# Pairing a minibinder with an HTH asnC-type domain-containing protein

An exposed strand offers backbone hydrogen bonds, but here it lies among hydrophobic side chains and polar loops, and a binder must suit all of them at once. The target is an HTH asnC-type domain-containing protein from Lentisphaerota, which a 72-residue minibinder meets mainly through its fourth strand and first helix.

Target sequence: MTLDPLDKKLISILNRNGRENNSDIARELSISEGTVRNRIKKLTDSGILKVSGLLNPDTVPEKQLVFLGVKIAVSKDLRNLAEKISVLEGVQAAYITTGRYDIIVEVWLNVKYGLIQFLSETLASIDGITSTESFLIMKSYNKWISQEEE

Starting binder: GEVSIKYEKDGNTFSADIKLDDDEEVLIKADFNYGIIRVPIYVDMPSSEISDIELSRILNNIESNKEFFLKN

All structures and effects on binding here are computed estimates, and none has been measured. Each trial edits the current lead, the best design so far.

## The helix and a neighbouring strand

Q: Do F32R and S64D together tend to improve or spoil predicted binding?

A: They spoil it badly. Binder Phe32, on the third strand, rests against target Ile116, while helix residue Ser64 hydrogen-bonds to the backbone of target Tyr113. The variant cannot be placed reliably, and this trial alone cannot separate the edits.

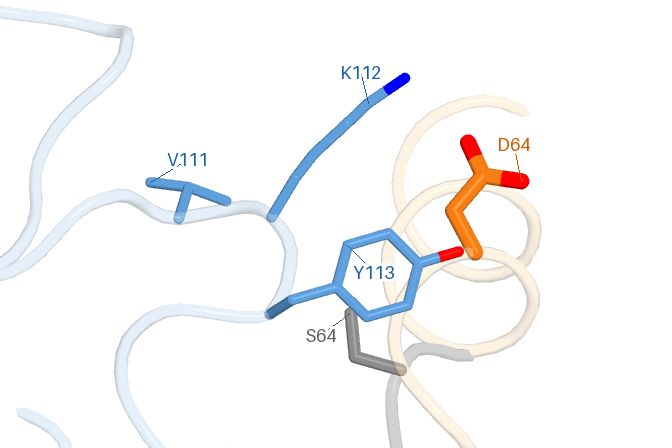
S64D, with the variant laid onto the earlier pose near target Val111, Lys112 and Tyr113 (old side chain gray, new orange, target blue). Dashes in these pictures mark polar contacts in a single prediction; the description keeps to bonds found in a majority of the models.

Q: Is the version with S64D alone predicted to bind better than the current lead?

A: Yes, and it becomes the current lead. Aspartate keeps serine's contacts with target Tyr113, so these do not explain the gain, though its charge may suit nearby target Lys112. This implicates F32R in the previous loss, plausibly for bringing charge to a hydrophobic contact.

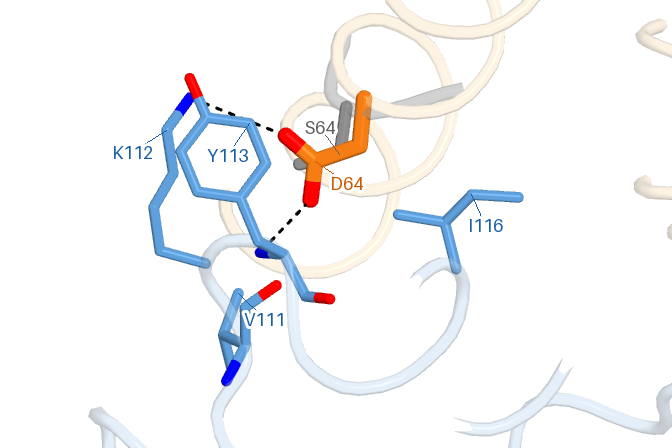
S64D beside target Lys112, Tyr113 and Ile116.

Q: Does E67D reduce predicted affinity?

A: No, it stays about level, and the edit is not kept. The shorter acid on the helix still hydrogen-bonds to target Tyr113.

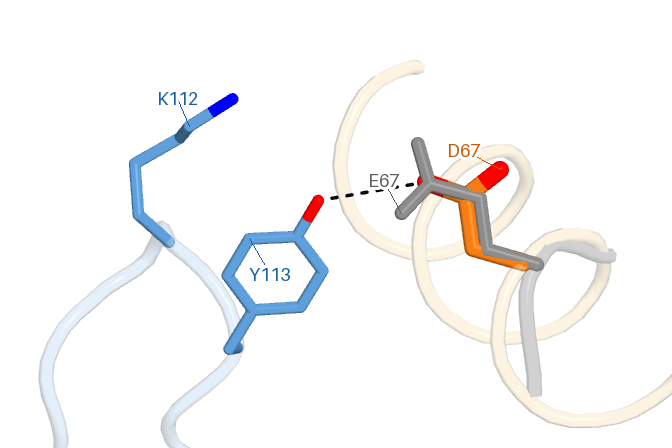
E67D beside target Lys112 and Tyr113.

Q: Is modelled binding preserved, improved or reduced following N61E and D64E?

A: Reduced. Binder Asn61 hydrogen-bonds to target Gln64 and touches target Leu136. Both glutamates keep their predecessors' partners and add target Leu115 and Lys112, but the helix loses packing elsewhere, against target Pro61 and Val111. The longer chains may unseat it.

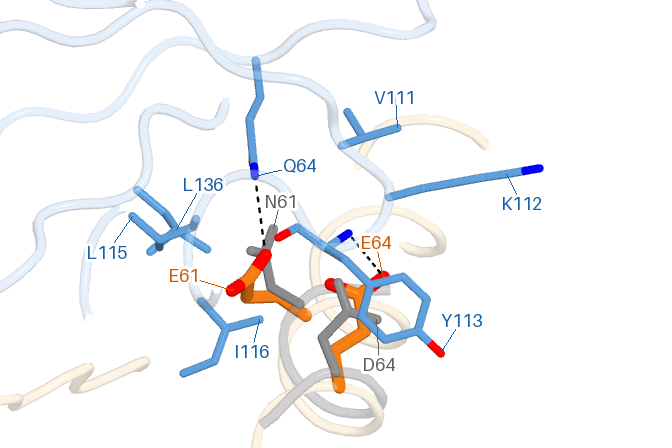
N61E and D64E among target Gln64, Tyr113 and Leu136.

Q: Are N61F and D64E expected to help or spoil binding?

A: They spoil it severely, leaving no dependable bound arrangement. Only binder position 61 differs from the previous variant, suggesting that a bulky ring unable to hydrogen-bond to target Gln64 fits poorly.

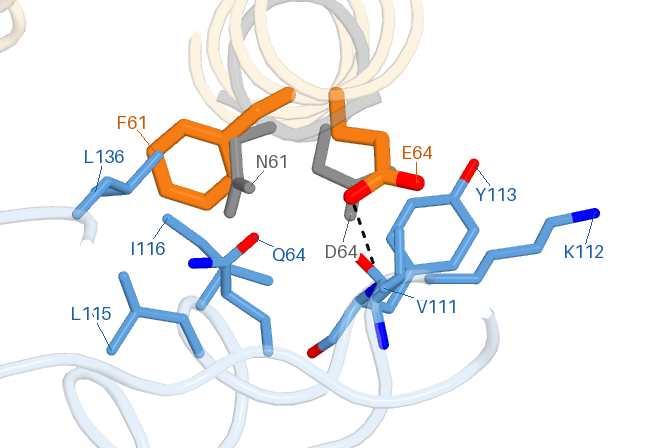
N61F and D64E among target Gln64, Tyr113 and Leu115.

Q: Does D64G make a better predicted binder than the current lead?

A: No, a poorer one. Glycine gives up the hydrogen bond and packing with target Tyr113, and binder Asn61 loses its bond to target Gln64. A new salt bridge from binder Glu67 to target Lys112 apparently cannot compensate.

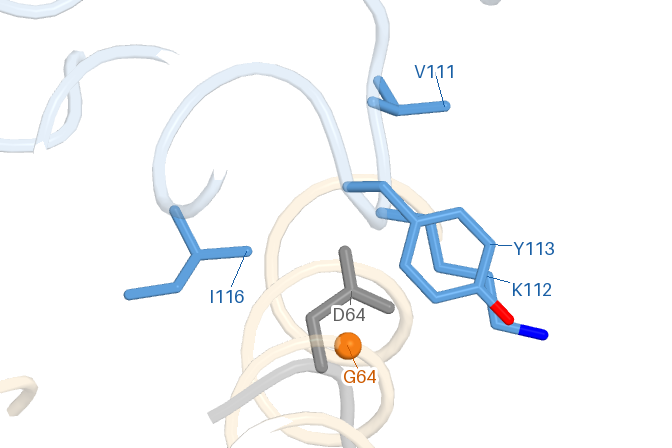
D64G near target Lys112, Tyr113 and Ile116.

Q: Does N60Y lower computed affinity?

A: No, it is much the same, and the current lead stands. Binder Asn60 touches target Val111; tyrosine also reaches target Lys112, without evident benefit.

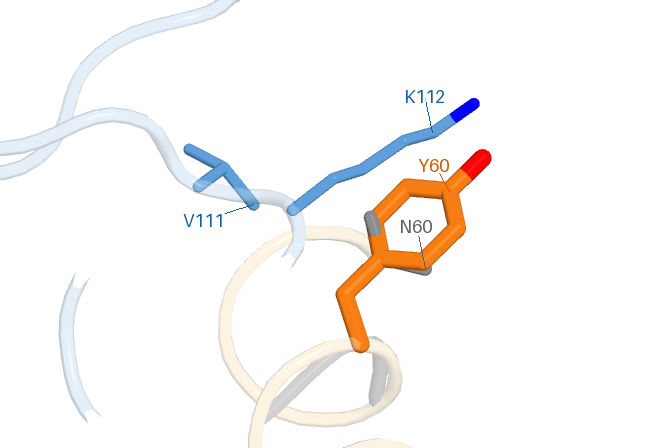
N60Y beside target Val111 and Lys112.

## The paired strand and the helix face

Q: After R38V, is predicted binding preserved, improved or reduced?

A: Greatly reduced. Binder Arg38, on the fourth strand, pairs its backbone with target Thr132 and Ser134, whereas the valine variant has no reliable placement. Valine usually suits strands and could make the same bonds, so the contacts leave this unexplained.

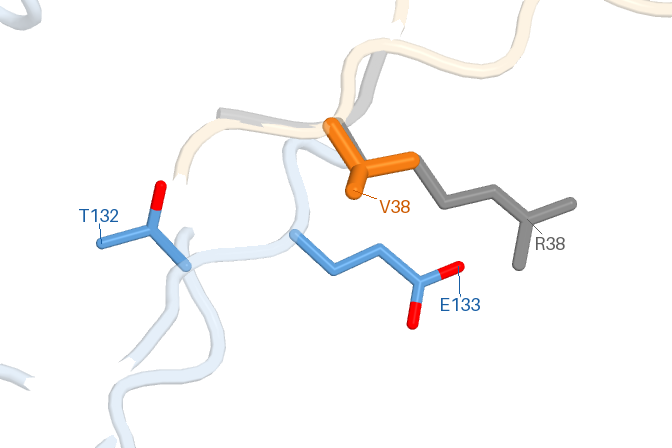
R38V opposite target Thr132 and Glu133.

Q: Does N65Y tend to strengthen or weaken modelled binding?

A: It tends to weaken it. On the binder helix, Asn65 only grazes target Ile116, while tyrosine lies against it. However, binder Ile36 loses its backbone bond to target Thr132, so the added bulk may shift the interface.

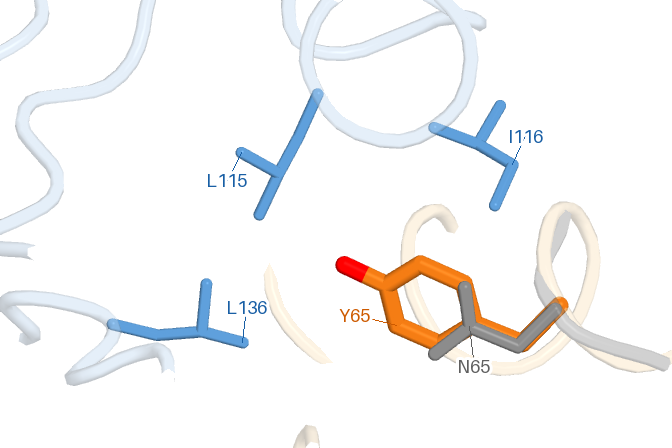
N65Y near target Leu115, Ile116 and Leu136.

Q: Is the R57K version expected to outperform the current lead?

A: No, they are on par, and arginine stays. Lysine keeps this helix position's hydrogen bonds to the backbone of target Val60 and Lys63, suggesting that either long, positive donor serves.

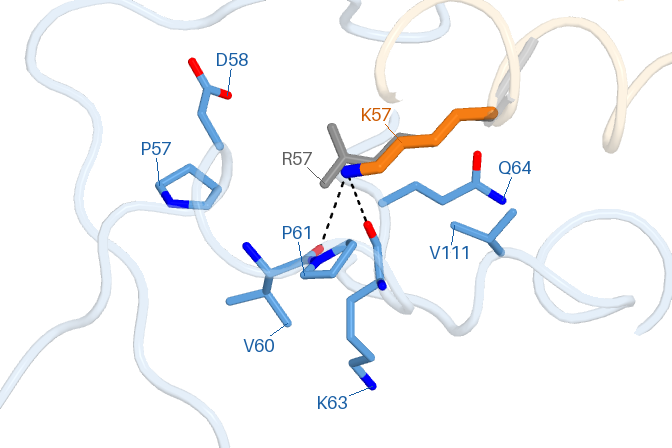
R57K beside target Val60, Pro61 and Lys63.

Q: Do R38Y and N60T reduce predicted affinity?

A: No, they raise it, and both enter the current lead. Binder Tyr38 keeps the strand pairing, lies against target Glu133 and removes a positive charge from near target Arg100. Binder Thr60 retains target Val111 and adds Lys112. Relief of repulsion is plausible, but neither edit is isolated.

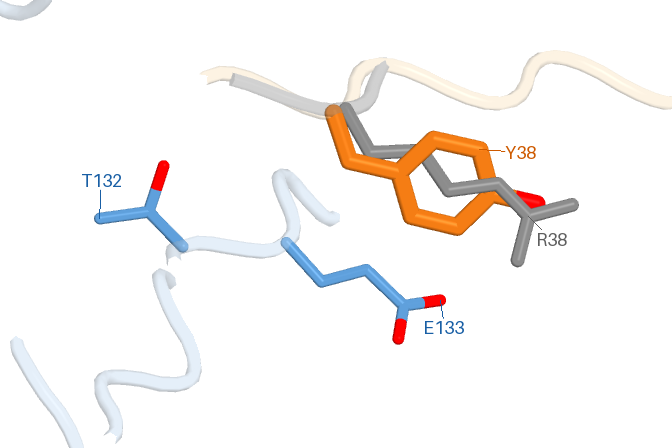
R38Y opposite target Thr132 and Glu133.

Q: Is computed binding preserved, improved or reduced with I37L and F68I?

A: Sharply reduced, with no trustworthy complex. Beforehand, binder Ile37 covers target Leu119 and Ser120, and binder Phe68 covers target Ile116 and Ser120. Both replacements remain hydrophobic, so shape probably matters at one or both positions.

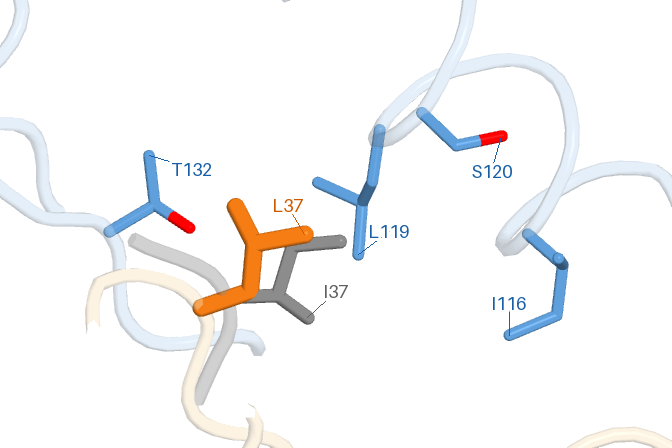
I37L near target Leu119, Ser120 and Thr132.

Q: Does N61G improve or spoil predicted binding?

A: It spoils it badly. Glycine loses asparagine's bond to target Gln64 and its contact with target Leu136, which also parts from binder Ile41. Glycine may loosen the helix too.

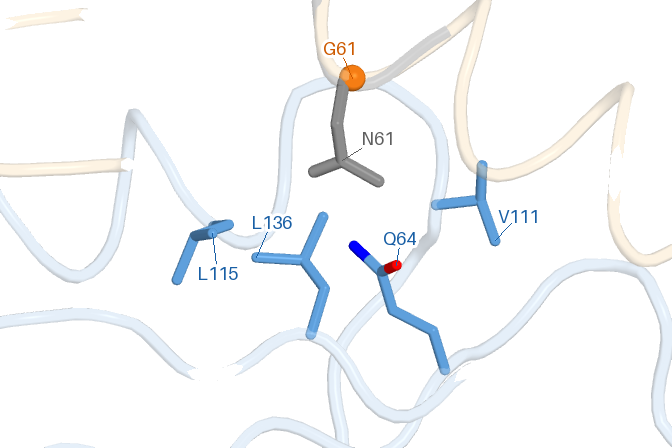
N61G near target Gln64, Leu115 and Leu136.

Q: Is the I37H version a better predicted binder than the current lead?

A: Yes, and it is carried forward. Like isoleucine, histidine touches target Leu119, but it also hydrogen-bonds to that residue's backbone and to target Thr132. These bonds may outweigh the lost contact with target Ser120 and the absence, in this model, of binder Ile36's backbone bond.

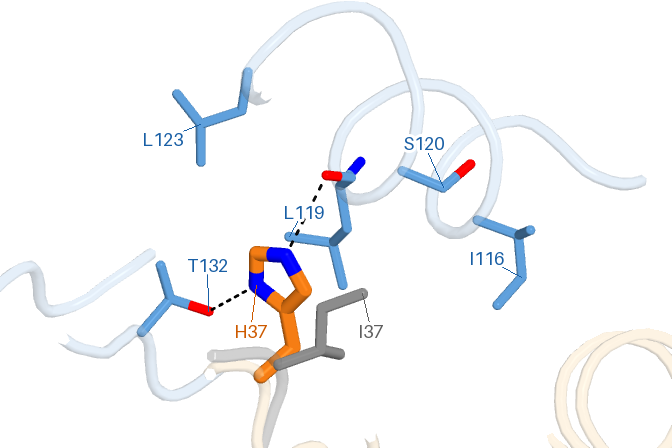
I37H among target Leu119, Ser120 and Thr132.

## The loop, strand and adjoining contacts

Q: Do I36H and D64Y reduce modelled affinity?

A: Yes. In the binder loop, Ile36 spans target Ile129, Thr130 and Ser131, whereas histidine packs only against Thr130. Binder Tyr64 touches target Lys112 and Tyr113 but lacks aspartate's hydrogen bond. Either loss could be responsible.

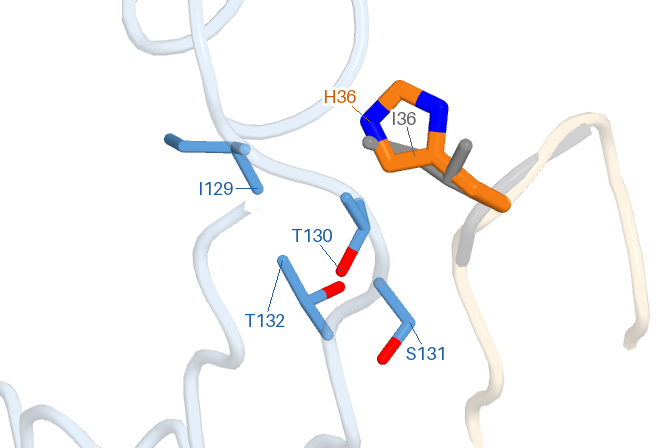
I36H beside target Ile129, Thr130, Ser131 and Thr132.

Q: Is expected binding preserved, improved or reduced following V39S?

A: Reduced. Binder Val39 sits against target Leu115 and Ser134. Serine trades that packing for a hydrogen bond to Ser134, probably a poor exchange because its hydroxyl must first shed water.

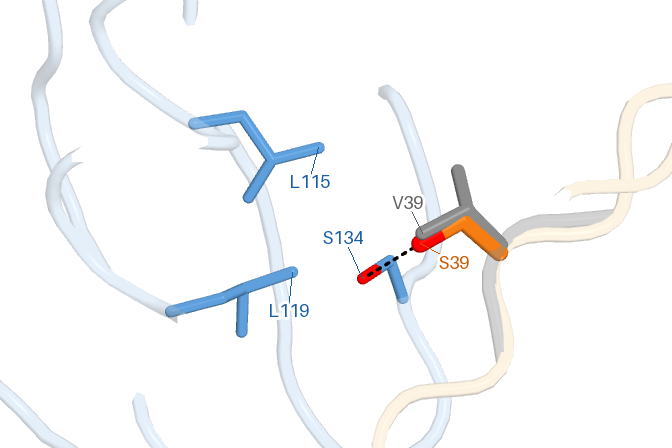
V39S near target Leu115, Leu119 and Ser134.

Q: Does N61R tend to help or harm computed binding?

A: It harms it greatly. Arginine keeps asparagine's contacts with target Gln64 and Leu136 and adds Leu115, so the contacts do not explain the drop. Confining a large, charged group here may be costly.

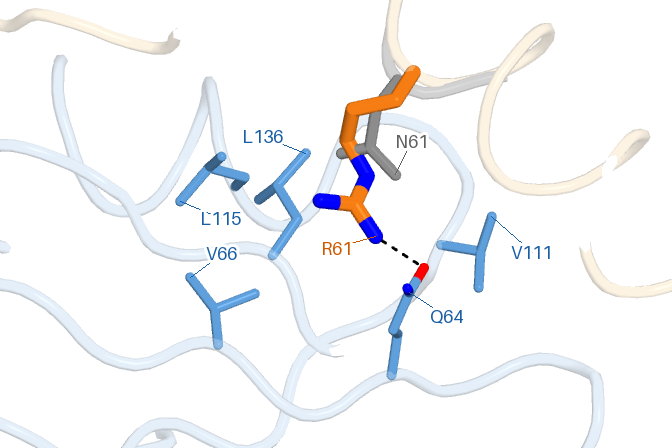
N61R among target Gln64, Leu115 and Leu136.

Q: Do I36H and M45W give a better predicted binder than the current lead?

A: No, a far poorer one. Binder His36 keeps the loop contacts this time, and Trp45 meets target Met138 as methionine does. Binder Phe32 loses target Ile116 while binder Asn65 gains it, hinting at a shift that cannot be assigned to either edit.

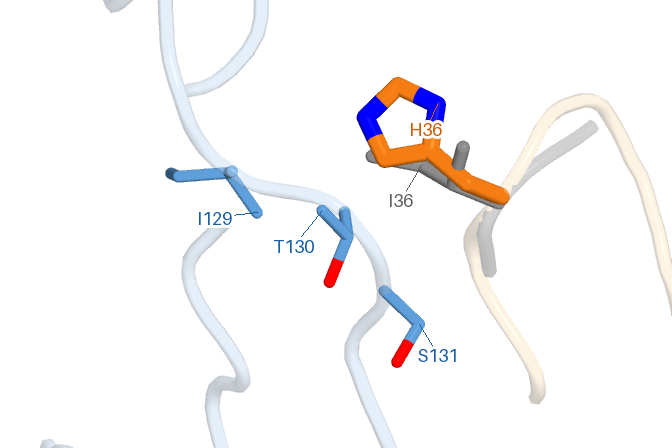
I36H beside target Ile129, Thr130 and Ser131.

Q: Does H37Y reduce predicted affinity?

A: Yes. Tyrosine keeps the bond to target Leu119's backbone and touches target Ser120, but loses histidine's bond to target Thr132. Bridging both partners seems to count for more than the salt bridge gained between binder Glu54 and target Lys139.

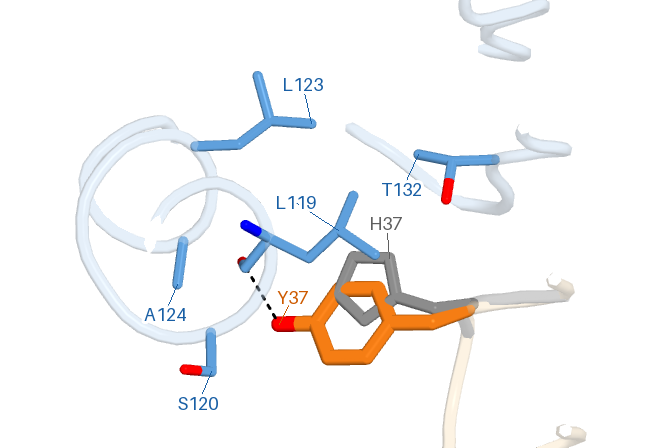
H37Y among target Leu119, Ser120 and Thr132.

## The whole interface

The best design carries I37H, R38Y, N60T and S64D. It is predicted to bind far better than the start, with a confidently modelled interface.

Final binder: GEVSIKYEKDGNTFSADIKLDDDEEVLIKADFNYGIHYVPIYVDMPSSEISDIELSRILTNIEDNKEFFLKN

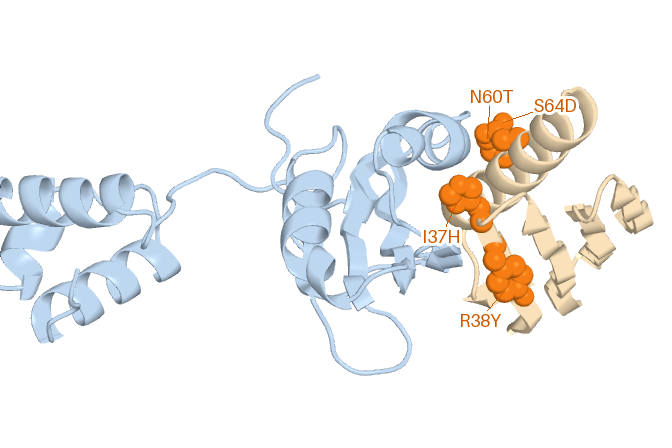
The final complex, with the target pale blue, the binder pale orange and the edited side chains as orange spheres.

The predictions favor a binder strand paired with target Thr132 and Ser134. Along it, they favor histidine at 37 to bridge target Leu119 and Thr132, nonpolar valine at 39, and tyrosine at 38, tested only alongside threonine at 60. Binder Phe32 and Phe68 cover target Ile116, while binder Ile36 and Met45 supply hydrophobic contacts at either end of the strand.

On the binder helix, they favor a long positive donor at 57, compact, neutral asparagine at 61 facing target Gln64, and aspartate at 64 against target Tyr113. They disfavor glycine at 61 or 64, large side chains at 61, tyrosine at 65, valine at 38, serine at 39 and probably positive charge at 32.